# Side-chain replacements in a minibinder against a Lactobacillaceae NUDIX hydrolase

A leucine on a helix, lying beside a β-strand and a proline, gives a nonpolar focus to an otherwise largely polar site on this NUDIX family hydrolase from Lactobacillaceae. The binder is a 66-residue miniprotein. All structures and effects described here come from comparing predictions, not from measurement.

Target sequence: MFIQSDTAKGKILSSTTSYTGHIFKVTSNQVQTPDGLTVQRDLIEHAPAVALLAITDDDQVLVNREYRIGINAEAYALPAGLINAGETPLQAAKRELEEETGYLAQSLTPLCAVRSSEGMTDEVVHLFLASVDRDKHVAKHFDQDEFVTSKFVPLNEVLEAVKNGRIASAQSVSAISYYMAFVR

Starting binder sequence: MLTYEEVLEIAAADPDSPYARVLRALEADGVEEPRILSVFTEADLATPDGFDLVRKAVVDVWRRQQ

Computed backbone of the complex, before any changes:
Amino acid sequence: MFIQSDTAKGKILSSTTSYTGHIFKVTSNQVQTPDGLTVQRDLIEHAPAVALLAITDDDQVLVNREYRIGINAEAYALPAGLINAGETPLQAAKRELEEETGYLAQSLTPLCAVRSSEGMTDEVVHLFLASVDRDKHVAKHFDQDEFVTSKFVPLNEVLEAVKNGRIASAQSVSAISYYMAFVR
Amino acid sequence: MLTYEEVLEIAAADPDSPYARVLRALEADGVEEPRILSVFTEADLATPDGFDLVRKAVVDVWRRQQ
Repeated sequence: MFIQSDTAKGKILSSTTSYTGHIFKVTSNQVQTPDGLTVQRDLIEHAPAVALLAITDDDQVLVNREYRIGINAEAYALPAGLINAGETPLQAAKRELEEETGYLAQSLTPLCAVRSSEGMTDEVVHLFLASVDRDKHVAKHFDQDEFVTSKFVPLNEVLEAVKNGRIASAQSVSAISYYMAFVR
Repeated sequence: MLTYEEVLEIAAADPDSPYARVLRALEADGVEEPRILSVFTEADLATPDGFDLVRKAVVDVWRRQQ
């Protein structure tokens, strides 16, 4: 079979930090590829993250509206955030759902992990299915963090938004598609 | 990351371990051979809330496979 469980690895020969920001670091690397070529590659070093498909028993999905620099506009996307040092992906998923939406996960099931863009970054996003209940939430903090708005949206409307490109964040499309193809 | 077989070995070596405790709870839930348990760590199982979340997740996955 062409697709195998193991793949050949490259070797980092040298690495120089070109930029250190608040969220990521950029390194310039000399790499020996598995076939023996020496090439230079830039890497955006980024912390791992979680994203949550949070859904009620009657198929209402939590969707965030949030400003995103990559498009310089508000985007509709699933709740997501970074995994903090010392957290497991499960712990981060529980925390991020509560912080971003105010809702408490009644269950959390791993869907899969995706690479955002492995040609330029090492970011991995762990995708979770979360069961939520409209009545089980924390009582505040949305006004102080008003740069993110979370709403319940019917699953069929979410699916239409994915089809029509109104939800276009890679981890959002991936989690929704994975759920519909393999889990639901 | 552990394999499911390694989870079973840890559980067998220490009946008070988090893996042994959650395996007993899952057996009582009627779950057979909960292989997905290996994606969770003992840190995930260390608190009552984490334990309950893992137990529910394993039951949910197992039920979908029936």

On the target, the site comprises loop residues Thr88 and Ala105, helical residues Leu90, Gln91 and Lys94, and strand residues Gln106 to Pro110 and Ser131. Every replacement is in the binder, and each mutant is built from and compared with the template, the best design up to that point.

## 1. p.Leu53Met

Leu53, in binder helix 5, rests against target Lys94 and Ser107. Methionine is disfavored by the calculation. No reliable binding pose emerges; the flexible, unbranched chain may fill this space less well than leucine.

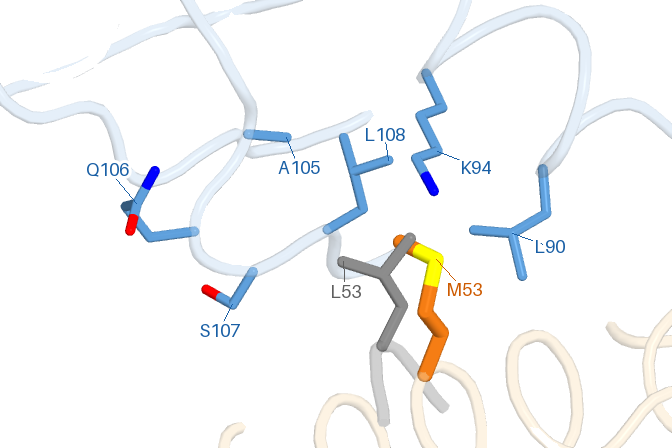
p.Leu53Met, with the old side chain in gray, the new in orange, and target Leu90, Lys94 and Ala105 to Leu108 in blue. The close-ups each come from a single predicted structure, whose polar contacts are dashed; some don't hold up in repeat predictions, and the text doesn't count them.

## 2. p.Ala43Gln + p.Leu53Gln

Ala43, in binder helix 4, grazes target Thr88 and Gln91, while Leu53 meets target Lys94 and Ser107. The modelled interface deteriorates, and the binder's placement becomes uncertain. A polar amide may suit position 53 poorly, although the two replacements cannot be separated.

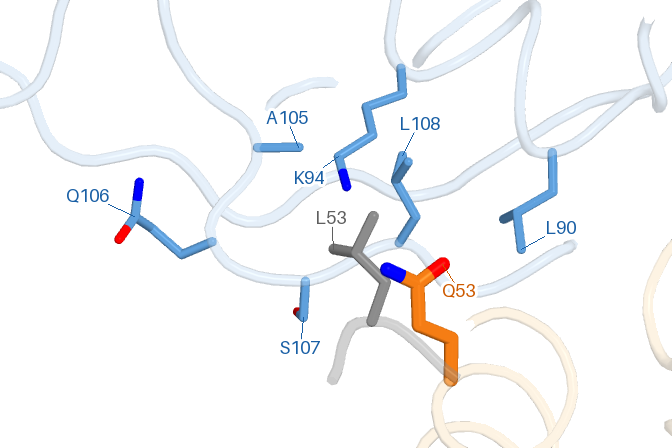
p.Leu53Gln beside target Leu90, Lys94 and Ala105 to Leu108.

## 3. p.Phe40Trp + p.Asp44Ile

Binder loop residue Phe40 lies against target Leu90 and Pro110. Asp44, in helix 4, hydrogen-bonds to target Thr88 and contacts both it and Leu90. The calculation disfavors the pair and yields no dependable pose. The bulkier ring, the loss of a hydrogen-bond acceptor, or both could be responsible.

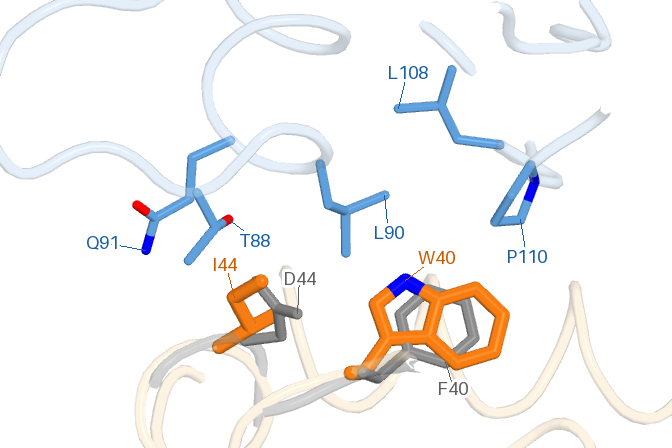
p.Phe40Trp + p.Asp44Ile laid onto the template's pose, with target Thr88, Leu90, Gln91, Leu108 and Pro110.

## 4. p.Val39Ile + p.Lys56Ala

Val39, in binder helix 3, only brushes target Pro110, and Lys56, in helix 5, hydrogen-bonds to the backbone of target Gln106. This mutant is disfavored, with its docking left unresolved. Alanine cannot make lysine's side-chain bond, a plausible cost, but isoleucine may also contribute.

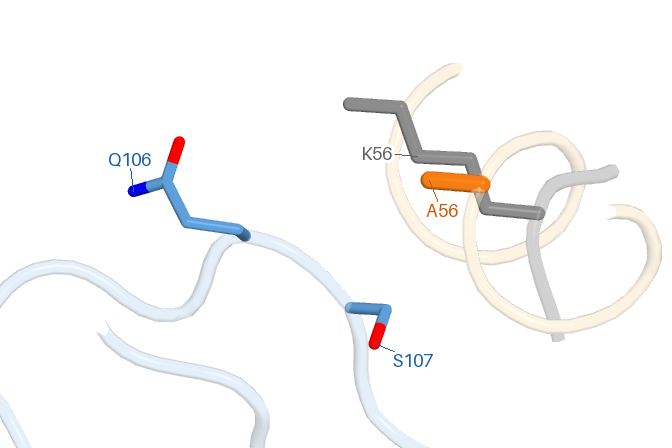
p.Lys56Ala beside target Gln106 and Ser107.

## 5. p.Asp44Ser

Binder Asp44, the hydrogen-bond partner of target Thr88 and a neighbor of Leu90, is now replaced alone. The modelled interface deteriorates, leaving no trustworthy contacts to inspect. Serine can hydrogen-bond, but probably lacks the reach or charge that aspartate offers Thr88.

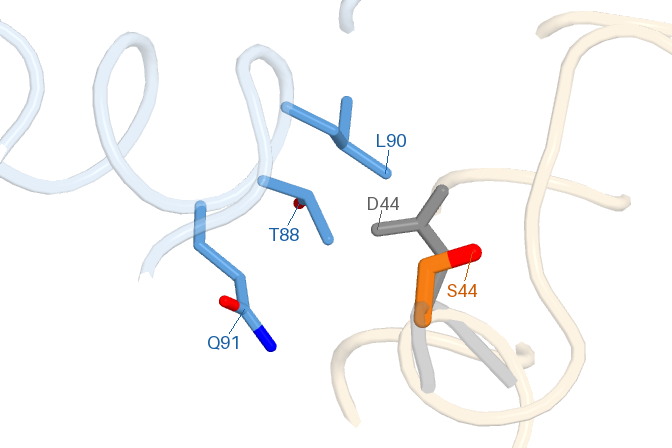
p.Asp44Ser superimposed on the template's pose, with target Thr88, Leu90 and Gln91.

## 6. p.Thr41Ile + p.Ala43Val

Binder loop residue Thr41 lightly touches target Thr88, and Ala43 skims target Thr88 and Gln91. The double replacement is disfavored by the calculation. The complex is not reliably placed, and the faint original contacts do not explain why.

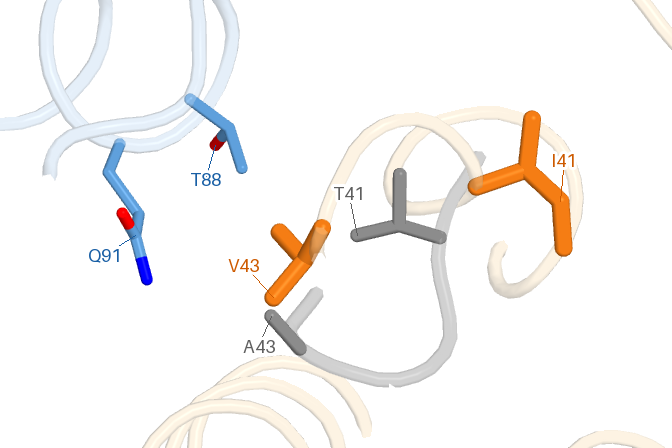
p.Thr41Ile + p.Ala43Val near target Thr88 and Gln91.

## 7. p.Leu53Ala

This replacement trims binder Leu53, which sits against target Lys94 and Ser107, to a methyl side chain. The modelled interface deteriorates. No convincing pose remains, suggesting that leucine's nonpolar bulk helps seat helix 5 between the target's helix and strand.

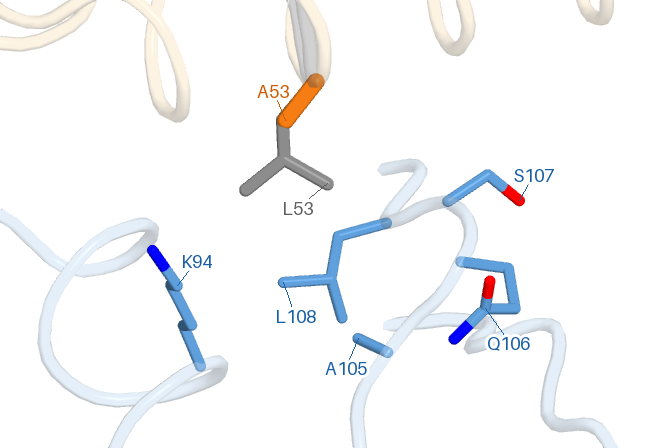
p.Leu53Ala laid onto the template's pose, with target Lys94 and Ala105 to Leu108.

## 8. p.Lys56Arg

Binder Lys56 donates a hydrogen bond to the backbone of target Gln106. Arginine is disfavored on this template, and the binding geometry is uncertain. Since it keeps both the positive charge and the ability to donate hydrogen bonds, the contacts offer no clear explanation.

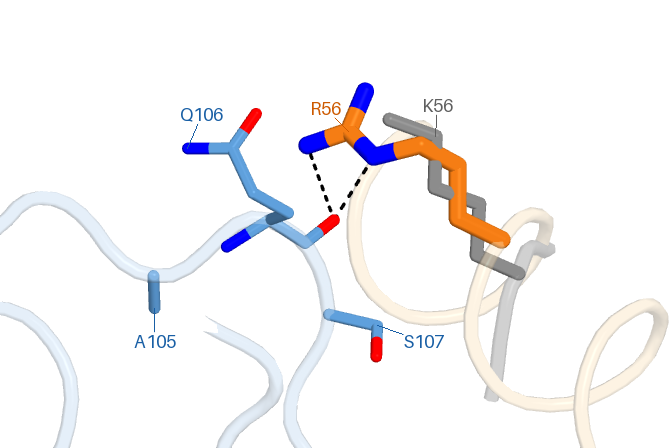
p.Lys56Arg beside target Ala105, Gln106 and Ser107.

## 9. p.Asp49Ser

Asp49, in binder helix 5, forms a salt bridge with target Lys94. The calculation is essentially indifferent to serine, so the starting design remains the template. Ser49 scarcely reaches Lys94. The bridge apparently adds little, as is common for ion pairs that compete with water.

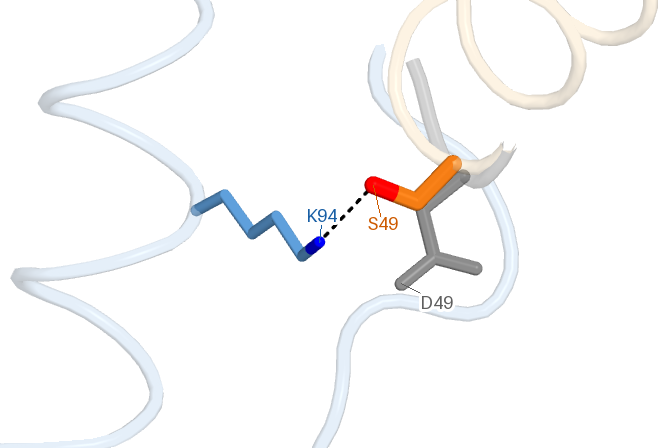
p.Asp49Ser opposite target Lys94.

## 10. p.Val39Gln

Binder Val39 makes only glancing contact with target Pro110. The modelled interface improves, and this mutant becomes the template. Gln39 lies against Pro110, probably because its longer chain reaches the ring. Elsewhere, binder Asp60 gains a hydrogen bond to target Ser107 while Leu53 loses contact with that serine, so the benefit may not be purely local.

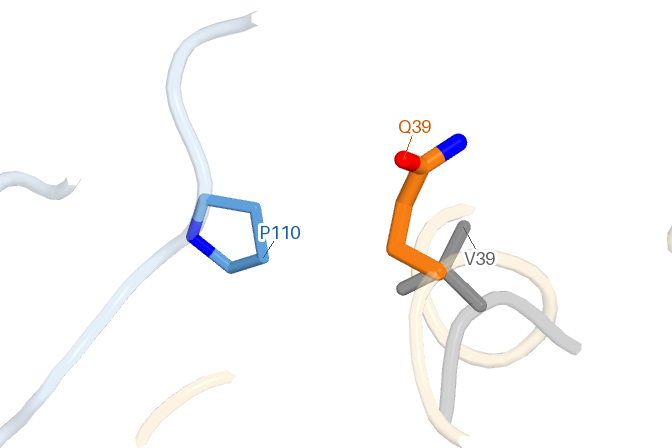
p.Val39Gln beside target Pro110.

## 11. p.Ala57Ser

Ala57, in binder helix 5, sits just within reach of target Leu108 and Thr109. Serine is favored by the calculation and is carried forward. Ser57 hydrogen-bonds to the Leu108 backbone, and binder Leu53 gains contacts with target Leu90, Ser107 and Leu108. A small hydroxyl seems able to satisfy the strand's backbone while letting the helix settle closely.

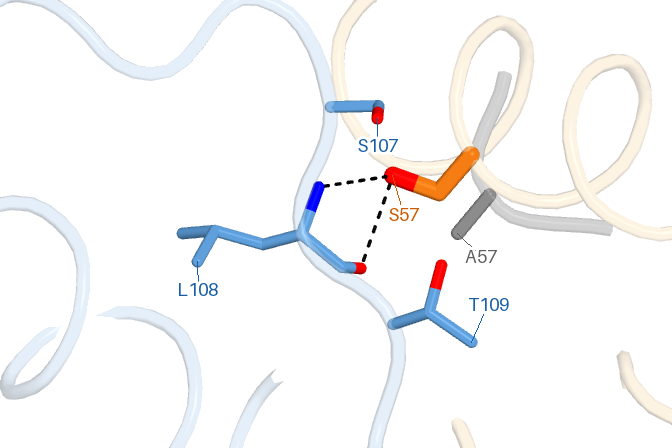
p.Ala57Ser beside target Ser107, Leu108 and Thr109.

## 12. p.Gln39Leu + p.Ser57Tyr

In the template, Gln39 contacts target Pro110 and Ser57 bonds to the backbone of target Leu108. The modelled interface deteriorates sharply, with no credible pose. Tyrosine may be too large for the space beside the strand, though an effect of Leu39 cannot be excluded.

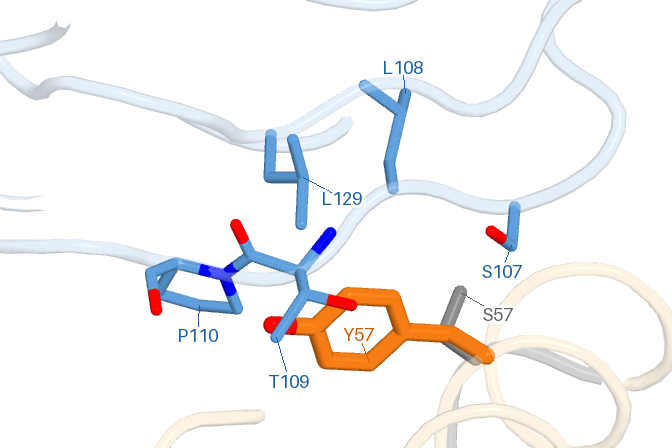
p.Ser57Tyr superimposed on the template's pose, with target Ser107 to Pro110 and Leu129.

## 13. p.Thr41Val

Binder Thr41 has marginal contact with target Thr88. Valine leaves the assessment about unchanged and is not retained. Val41 meets Thr88 more fully, suggesting that neither this extra contact nor the threonine hydroxyl at position 41 matters much.

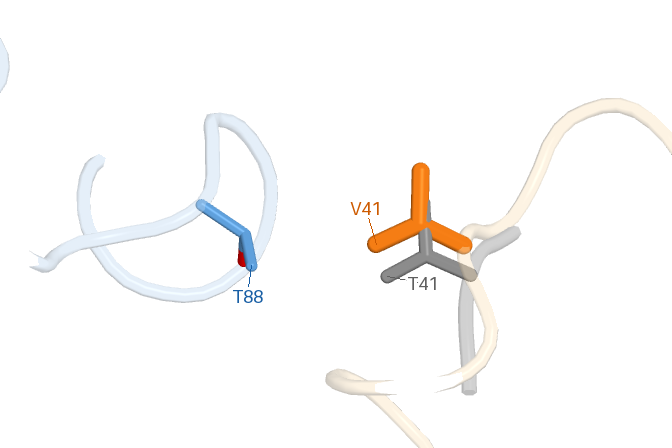
p.Thr41Val next to target Thr88.

## 14. p.Ala43Gln + p.Asp44Phe

Binder Ala43 lies at the fringe of target Thr88 and Gln91; Asp44 bonds to Thr88 and leans on it and Leu90. The calculation strongly disfavors this mutant and cannot place it with confidence. Loss of the aspartate's hydrogen bond would fit the other results at position 44, but Gln43 may share the blame.

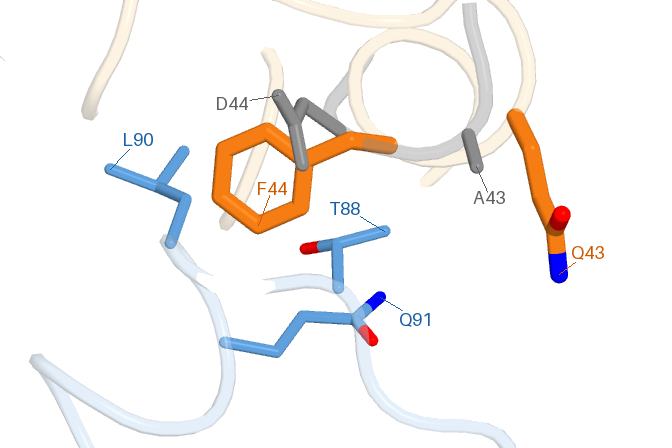
p.Ala43Gln + p.Asp44Phe laid onto the template's pose, with target Thr88, Leu90 and Gln91.

## 15. p.Phe40Tyr + p.Lys56Arg

Binder Phe40 spans target Leu90 and Pro110, while Lys56 in this template only grazes target Gln106 and Ser107. The modelled interface improves, and both replacements are kept.

Tyr40 preserves the ring contacts and adds a hydrogen bond to the backbone of target Leu108. Arg56 bonds to the backbones of target Ala105 and Gln106. Binder Ser57 and Asp60 gain contact with target Ser107, while Leu53 loses contact with target Leu108. The added backbone bonds plausibly explain the gain, but neither replacement can be credited alone. Arginine is disfavored in mutant 8, so its effect may depend on its neighbors, or tyrosine may outweigh its cost.

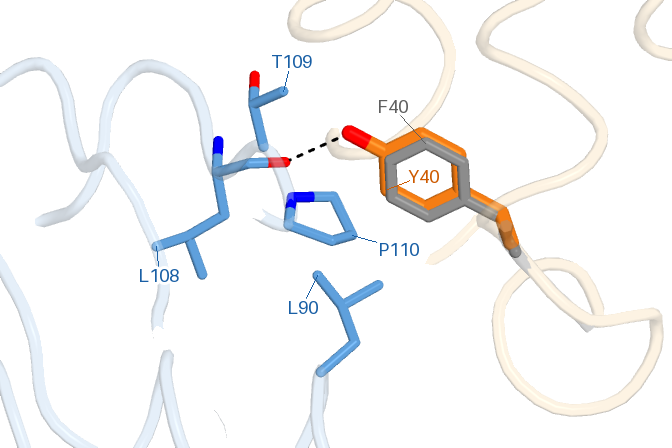
p.Phe40Tyr among target Leu90, Leu108, Thr109 and Pro110.

## 16. p.Leu53Tyr

Binder Leu53 now nestles among target Leu90, Lys94 and Ser107. Tyrosine is heavily disfavored, and no reliable arrangement of the complex is found. Its large, rigid ring probably cannot fit the space that leucine occupies.

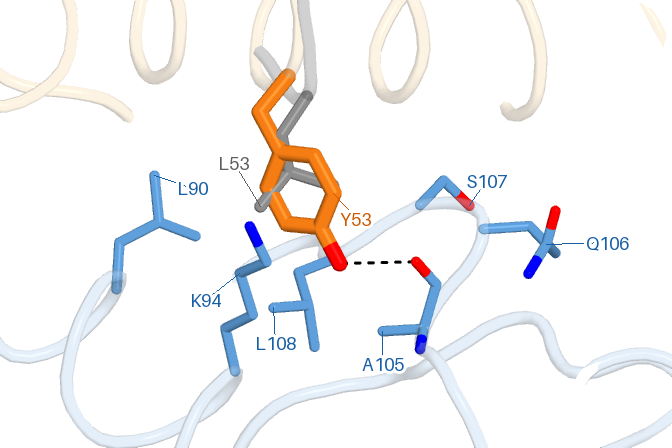
p.Leu53Tyr beside target Leu90, Lys94 and Ala105 to Leu108.

## The best design and the preferences of the site

The best design is mutant 15, which carries p.Val39Gln + p.Phe40Tyr + p.Lys56Arg + p.Ala57Ser. The calculation favors it by a large margin over the start, and its interface is predicted with confidence.

Final binder sequence: MLTYEEVLEIAAADPDSPYARVLRALEADGVEEPRILSQYTEADLATPDGFDLVRRSVVDVWRRQQ

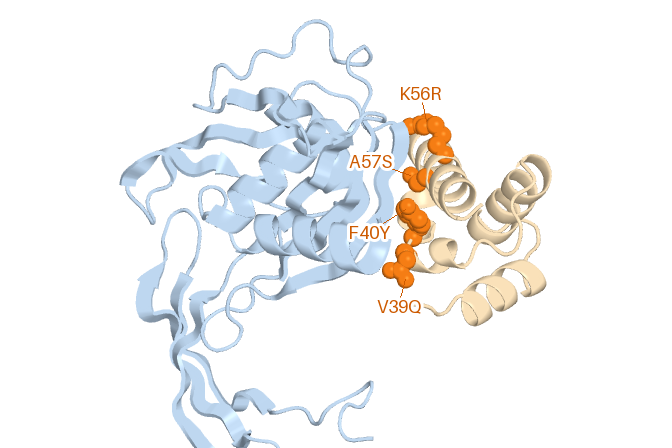
The final complex, with the target in pale blue, the binder in pale orange, and side chains that differ from the start as orange spheres.

The predictions favor a binder that covers target Leu90 and Pro110 while hydrogen-bonding to the backbone at Ala105, Gln106 and Leu108. Binder position 53 prefers leucine to the smaller, more flexible or aromatic alternatives tried. Glutamine at 39 reaches the proline, aspartate at 44 engages target Thr88, and a small hydroxyl at 57 meets the strand. Tyrosine at 40 and arginine at 56 are favored together, adding further backbone bonds. Binder Asp60 bonds to target Ser107 and Ser131, and binder Ile36 and Val61 contact target Thr109, although these three positions are not varied.

The salt bridge from binder position 49, absent from the final interface, appears dispensable, and position 41 accepts valine as readily as threonine. The predictions argue against replacing Leu53 or Asp44 and, less certainly because the evidence comes from paired replacements, against tryptophan at 40, larger residues at 43, alanine at 56 or a bulky ring at 57.